# Mutations in an antibody Fv modelled against an Orientia tsutsugamushi TPR repeat protein

The starting design was an antibody Fv set against helices and an adjoining loop of a TPR repeat family protein from Orientia tsutsugamushi. Nothing was assayed; all structures and binding effects were model predictions.

Target sequence: MQHIHNKGYVLSMYSEAIESCNLAIKYNPNCAEAYYRRGMILEKLGKHQEAVENLDIAIKYKPNFAEKLS

Starting design: VH: EVQLVESGGGLVQPGGSLRLSCVASGLTIDDYIMSWVRQAPGKGLEWVSAIDSFSGMPYYSDSVKGRFTISRDSSMNTLYLQMDSLRVEDTAVYFCARYLLLFSSSSNRAVIFFDYWGQGTLVTVSS VL: QSVVTQPPSVSAAPGQKVTISCSGGSFGISYYYVSWYQQLPGTAPKLLIYDNNQRASGIPDRFSGSKSGTSATLDITGLQTGDEADYYCGTRGSTLFGTVFGGGTKLTVL

Predicted starting complex, target first:
């Protein structure tokens, strides 16, 4: 068993998750959840400034994002 | 009335483990980004960890990453901090806090701040 | 990583005005926003100001905040003995939901 394969598998999962977010944004450019999810993935990849930019966009489109919808 | 009540602090030896709890009332913790902030004796505030309201994804400061685990129990409306491999520098009062996230049109940014805080629980790591 | 700097202490008499500064080297305060917290002795912090100059609910207007360049200030006018506390500024940290706090300022009302 080689630990190197586990790292490559994890990176592939993040890449697929980002592509899914990109498609959601392409079909709905105002999809706050897609920007938020992409931001979370970017944060896990160490791309902190890009993560913050995606969070800003998510909250711009859904200002009450951190609160339960009434 | 919103209340956050921390418990589980105490004296522990270096390398030991401790689990903190924060019981919330007047708010549903699953609806908000919840956070732990600590304050070493005579020192300032330090952000420790947060858990988001959408996917339950955890976030950690570099000082605790790999040693601490944030989690929550929706049925008990309780936030947890599992602290493993404790060090002397982890000695602090640990506060549970609600993290608000708002979009500011004036700054054109998501603005983050802590609007409700618990009273804290003391963790002492000492030989 | 930029350190967020506050004076360690300030003092003034009742009824006077005090100004507490908060400054970062480059990234945090100059690029983002500042929040302010009051910590009365033996208690948890309490939110005073968010988004540079917005007062939290229930905070009297004798507390005010501002930000310019790499510096932010908290002004307290009409100083009361009950204002004696530690004051912290906070700004966005390096992680998505991280916050970096200043070292705190002890306000003494003489």
């Amino acid at each position: 068993m080689q630990h190197i394969h586990n790292k490559g598998y994890v990176l592939s999962m993040y890449s697929e998750a980002i592509e899914s977010c990109n498609l959601a944004i392409k079909y709905n450019p105002n999809c706050a959840e897609a920007y938020y999810r992409r931001g979370m993935i970017l944060e896990k990849l160490g791309k902190h400034q890009e993560a913050v930019e995606n969070l800003d966009i998510a909250i711009k489109y859904k200002p009450n994002f951190a609160e339960k919808l009434s | 009335e919103v209340q956050l009540v921390e418990s589980g602090g105490g004296l522990v030896q270096p390398g030991g483990s401790l689990r903190l709890s924060c019981v919330a009332s007047g708010l549903t913790i699953d609806d908000y980004i919840m956070s732990w902030v600590r304050q070493a004796p005579g020192k300032g505030l330090e952000w420790v960890s947060a858990i988001d309201s959408f996917s339950g994804m955890p976030y950690y400061s570099d000082s605790v990453k790999g040693r601490f685990t944030i989690s929550r129990d929706s049925s008990m409306n309780t936030l947890y901090l599992q602290m493993d491999s404790l060090r002397v520098e982890d000695t602090a009062v640990y506060f549970c806090a609600r993290y608000l996230l708002l979009f500011s049109s004036s700054s054109n940014r998501a603005v983050i701040f802590f609007d409700y805080w618990g009273q804290g629980t003391l963790v002492t790591v000492s030989s | 990583q930029s350190v967020v700097t506050q004076p360690p202490s300030v003092s003034a008499a009742p009824g006077q005005k005090v100004t507490i500064s908060c400054s970062g080297g480059s990234f945090g305060i100059s690029y983002y926003y500042v929040s302010w917290y009051q910590q009365l002795p033996g208690t948890a912090p309490k939110l005073l100001i968010y988004d540079n100059n917005q007062r939290a609910s229930g905070i009297p207007d004798r507390f005010s905040g501002s930000k310019s360049g790499t510096s932010a200030t908290l002004d307290i006018t009409g100083l009361q003995t009950g204002d004696e506390a530690d004051y912290y500024c906070g700004t966005r940290g390096s992680t998505l939901f991280g916050t970096v706090f200043g070292g705190g300022t002890k306000l003494t009302v003489l």

Binder residues are marked HC (heavy chain) or LC (light chain) and numbered sequentially along each chain; unmarked residues are the target's. In CDR-H3, HC Leu101, HC Phe103 and HC Ala110 together covered Leu55, Ile59 and Lys60, while HC Arg109 formed a salt bridge with Asp56. In CDR-L3, LC Leu96 lay among Glu43, Ala51, Val52 and Leu55. CDR-H2 reached Tyr36, Glu43, Lys44 and Phe65, and CDR-H1 met Glu67 and Lys68.

1. For HC Y32H, HC Y59N and HC F103E together, the model returned essentially unaltered binding. The smaller HC His32 and HC Asn59 gave up packing against Glu67 and Glu43, respectively. HC Glu103 kept Ile59 and exchanged Lys60 for Pro63, adding a hydrogen bond between backbones. Gains and losses may have cancelled, and the starting design remained the current lead.

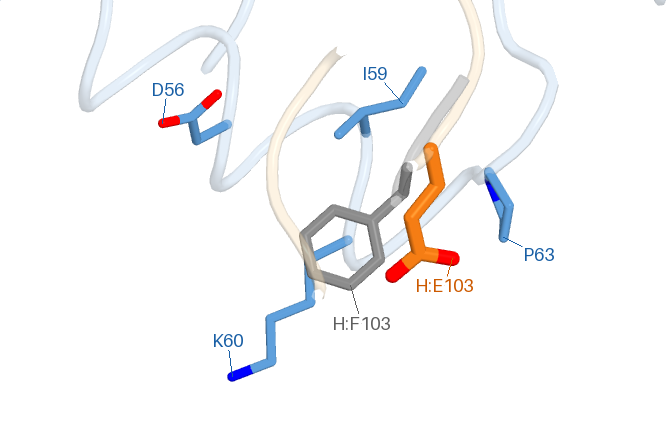
HC F103E (old side chain gray, new orange) with target Asp56, Ile59, Lys60 and Pro63 (blue). Here and below, any dashes link polar atoms that lie close in one sampled model; some don't hold up in repeat predictions, and the text doesn't count them.

2. Put simply, HC M57T with LC T95H was predicted to bind much as before. HC Thr57 rested on Met40, whereas methionine had reached Lys44, and LC His95 turned a glancing contact with Glu43 into a hydrogen bond. Loss of the HC Arg109 salt bridge to Asp56 possibly offset this. Neither mutation was kept.

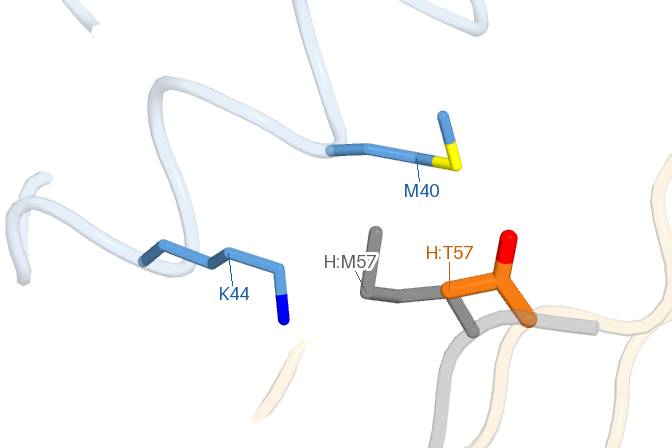
HC M57T with target Met40 and Lys44.

3. According to the prediction, the LC L96K variant bound far worse than the current lead, and it was dropped. Leucine had packed against nonpolar Ala51, Val52 and Leu55, with its backbone hydrogen-bonded to Glu43. The variant could not be placed reliably, but burying a charge in this patch was probably costly.

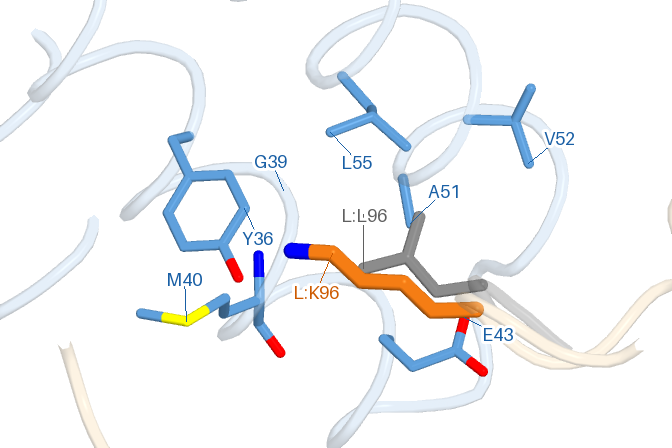
LC L96K, laid onto the earlier design's pose, with target Glu43, Ala51, Val52 and Leu55.

4. For HC S53H, HC F103Y and HC A110P, the model indicated impaired binding, and the set was discarded. No dependable pose emerged. HC Ser53 had only grazed Ala66 and HC Phe103 had covered Ile59 and Lys60, while HC Ala110 had made a backbone hydrogen bond to Asp56. Proline lacks an amide hydrogen and may have broken that bond, although its effect was not isolated.

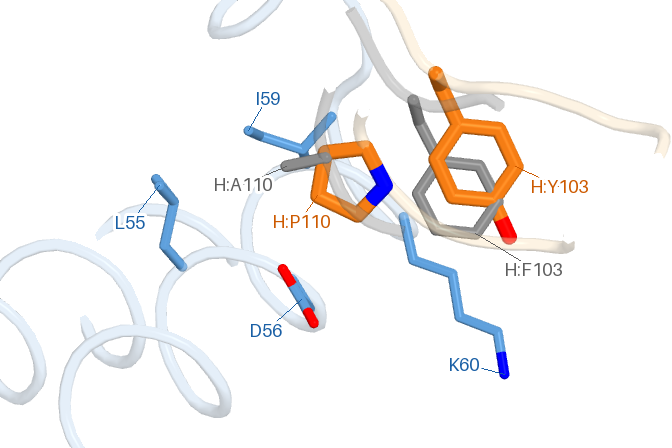
HC F103Y and HC A110P with target Leu55, Asp56, Ile59 and Lys60.

5. HC D52S, LC Y32E and LC F97V were predicted to make the Fv hold far less tightly, and were not kept. The original residues had hydrogen-bonded to Tyr36, packed against Val52, and covered Tyr36 and Leu55, respectively. The new arrangement was uncertain; shorter side chains near Tyr36 or a charge beside Val52 could have been responsible.

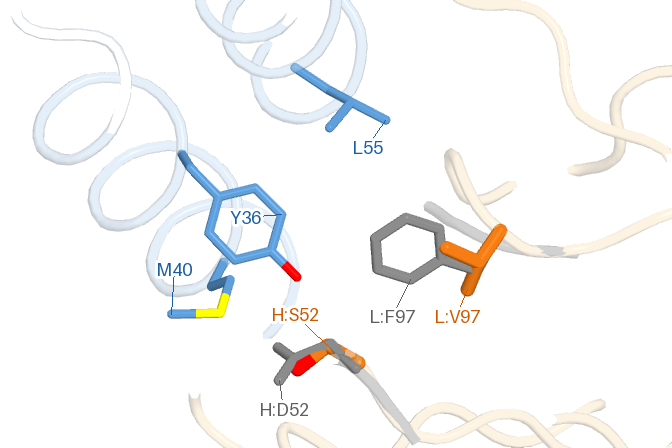
LC F97V and HC D52S, laid onto the earlier design's pose, with target Tyr36, Met40 and Leu55.

6. As modelled, the LC T95A variant bound about as well as the current lead. Both threonine and alanine merely brushed Glu43 and His48, suggesting that the hydroxyl contributed little. Threonine was retained.

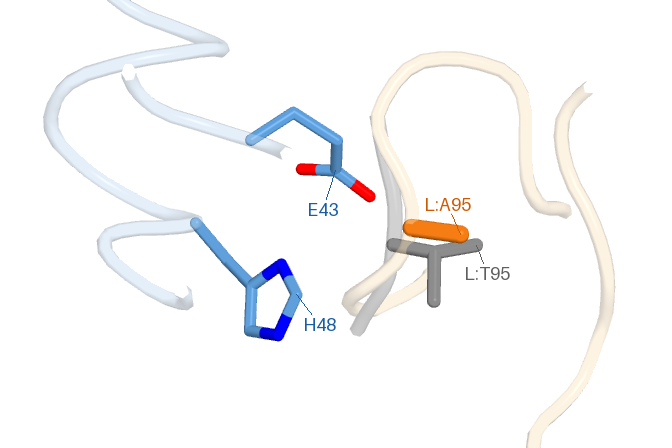
LC T95A with target Glu43 and His48.

7. Model output for HC L101R showed impaired binding, so leucine stayed. It had lain against Leu55 and Ile59, a hydrophobic surface likely to accommodate a charged guanidinium group poorly. The variant's pose was too uncertain to confirm this.

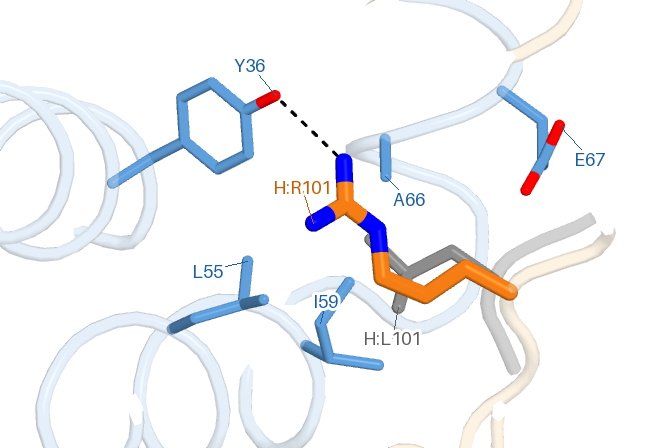
HC L101R with target Tyr36, Leu55, Ile59 and Ala66.

8. In short, LC S94Y tightened predicted binding, and the variant became the current lead. Serine had scarcely reached His48, whereas tyrosine packed against it, plausibly because the ring spanned the gap. Elsewhere, LC Arg92 gained a salt bridge to Asp56 and HC Leu101 lost its packing with Leu55.

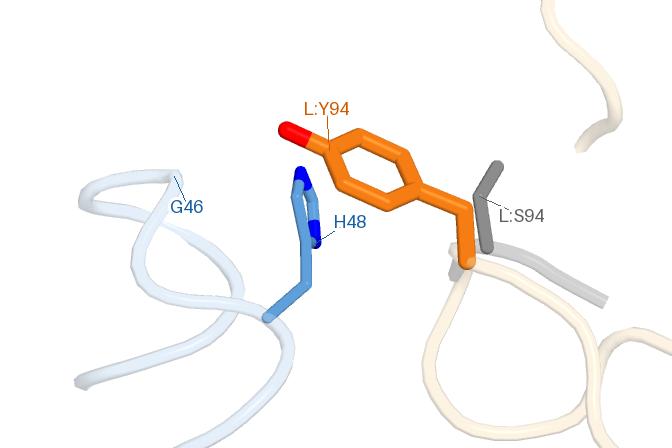
LC S94Y with target Gly46 and His48.

9. According to the prediction, the HC F103R variant bound better than the current lead, which it replaced. Phenylalanine had rested on Ile59 and Lys60; arginine lay along Ile59 and Pro63 and hydrogen-bonded to the Lys60 backbone. Its aliphatic stem and polar tip appeared to suit this helix end. CDR-H2 also gained contacts with Tyr36 and Lys44, while some LC packing was lost.

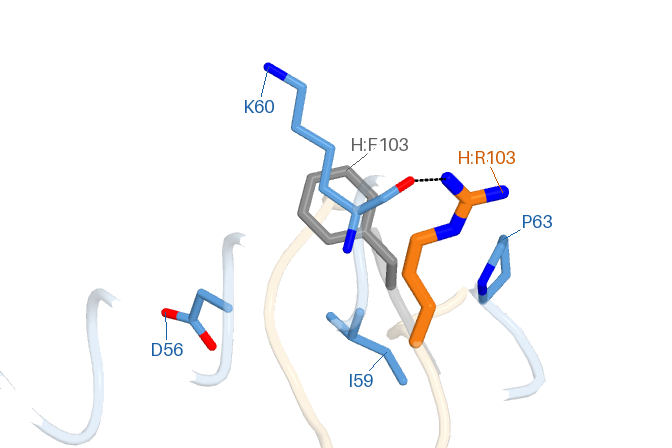
HC F103R with target Asp56, Ile59, Lys60 and Pro63.

10. For HC Y59D, the model returned weaker binding, and tyrosine was retained. The ring had packed against Glu43 and Lys44, whereas aspartate put a negative charge close to Glu43. Repulsion was a likely cause, consistent with the tolerance of neutral asparagine among the mutations of variant 1.

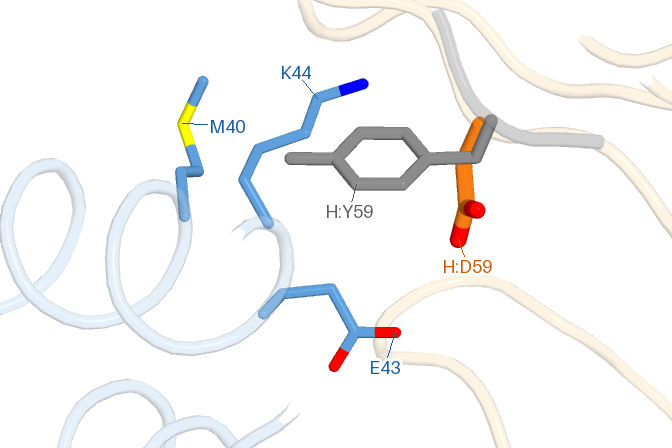
HC Y59D with target Met40, Glu43 and Lys44.

11. HC L100R with LC F97L was predicted to make the Fv hold more tightly, and both were carried forward. HC Leu100 had hardly touched Ala66, but arginine packed against Glu67 and formed a salt bridge with it. LC Leu97 lost the phenylalanine's contact with Met40 and only skimmed Tyr36 and Leu55. The charge pair offered a plausible explanation, though neither mutation was examined alone.

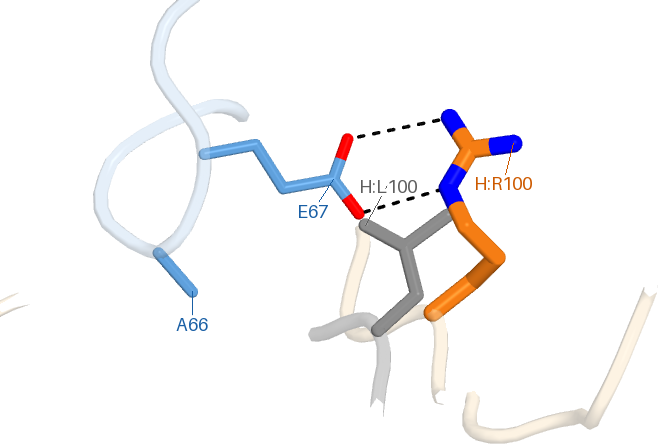
HC L100R with target Ala66 and Glu67.

12. As computed, the variant with HC D31W, HC R103I and LC Y31L bound far worse than the current lead and was set aside. HC Trp31 preserved the contacts with Lys68. HC Ile103 kept Ile59 but lost Pro63 and the bond to the Lys60 backbone, and LC Leu31 lost a hydrogen bond to Gln49. Removing either polar group, or both, may have caused the decline.

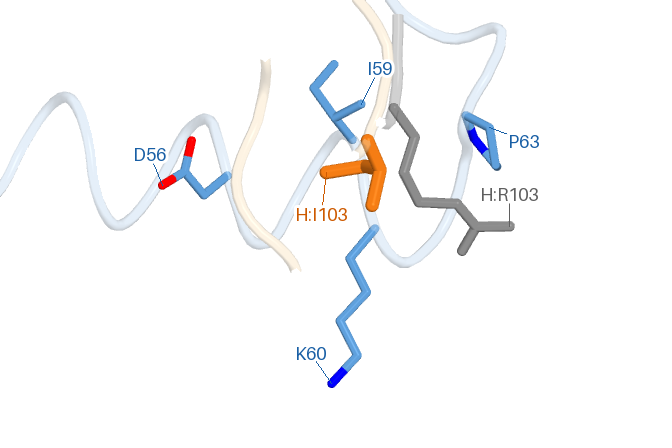
HC R103I with target Asp56, Ile59, Lys60 and Pro63.

13. Model output for HC F54S, HC L101I and LC R92K showed improved binding, and all three entered the current lead. HC Ser54 gave up Glu33, Tyr36 and Phe65; HC Ile101 kept Leu55 but not Ile59 or Ala66; and LC Lys92 lost the Asp56 salt bridge. Although HC Tyr59 gained contacts with Lys44 and the Met40 backbone, and HC Ala110 regained Leu55, the contacts did not readily explain the improvement.

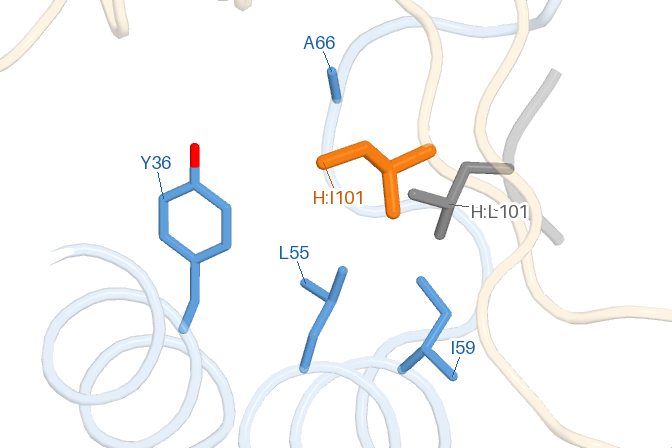
HC L101I with target Tyr36, Leu55, Ile59 and Ala66.

14. Put simply, HC R100H left predicted binding about where it was, and arginine stayed. In the current lead, arginine hydrogen-bonded to Asn64 and the Glu67 backbone and lay against Glu67 and Leu69. Histidine kept the Asn64 bond and packed against Ala66, suggesting that a full positive charge was not essential.

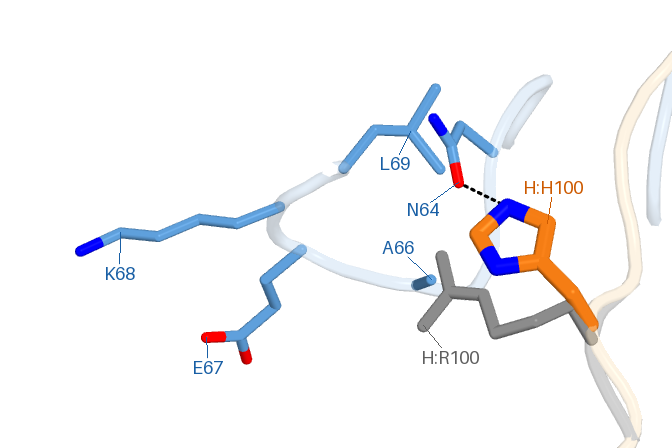
HC R100H with target Asn64, Ala66, Glu67 and Leu69.

15. According to the prediction, the variant with HC A110G, HC D115T and LC Y32W bound far worse than the current lead, and it was rejected. HC Ala110 had contacted Leu55, Asp56 and Ile59, while HC Asp115 and LC Tyr32 had only grazed Leu69 and Val52, respectively. Glycine's flexibility and missing methyl group, or tryptophan's bulk, could have interfered, but no trustworthy pose was obtained.

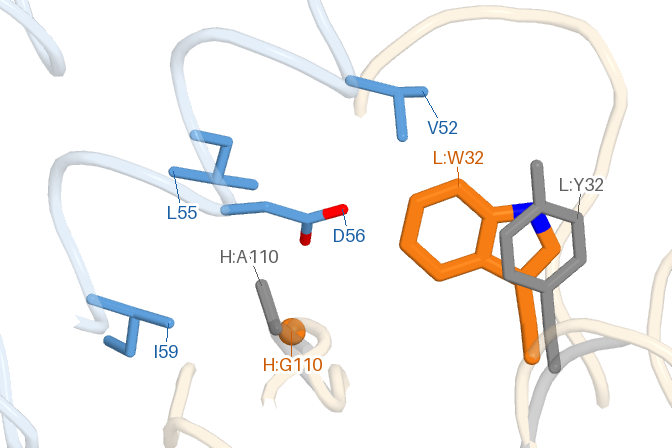
HC A110G and LC Y32W, laid onto the earlier design's pose, with target Val52, Leu55, Asp56 and Ile59.

The best design was variant 13, carrying HC F54S, HC L100R, HC L101I, HC F103R, LC R92K, LC S94Y and LC F97L. Its predicted binding was far better than that of the starting design, and its interface was modelled with moderate confidence.

Final design: VH: EVQLVESGGGLVQPGGSLRLSCVASGLTIDDYIMSWVRQAPGKGLEWVSAIDSSSGMPYYSDSVKGRFTISRDSSMNTLYLQMDSLRVEDTAVYFCARYRILRSSSSNRAVIFFDYWGQGTLVTVSS VL: QSVVTQPPSVSAAPGQKVTISCSGGSFGISYYYVSWYQQLPGTAPKLLIYDNNQRASGIPDRFSGSKSGTSATLDITGLQTGDEADYYCGTKGYTLLGTVFGGGTKLTVL

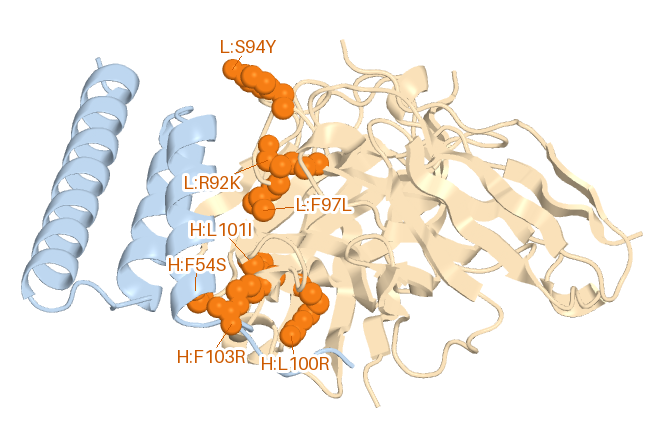
The final complex, with the target pale blue, the binder pale orange and mutated side chains as orange spheres.

Overall, the predictions favored nonpolar side chains over Val52, Leu55 and Ile59: leucine at LC 96, leucine or isoleucine at HC 101, and probably alanine at HC 110, with its backbone bonded to Asp56. Around this patch, the best-supported gains came from tyrosine at LC 94 against His48 and arginine at HC 103 reaching the Lys60 backbone. Arginine or histidine at HC 100 suited the loop around Asn64, and tyrosine at HC 59 suited Glu43 and Lys44. The predictions disfavored positive charge at LC 96 or HC 101 and negative charge at HC 59. On evidence from combined mutations only, they also argued against proline or glycine at HC 110 and against removing the hydrogen-bonding groups at HC 103 and LC 31.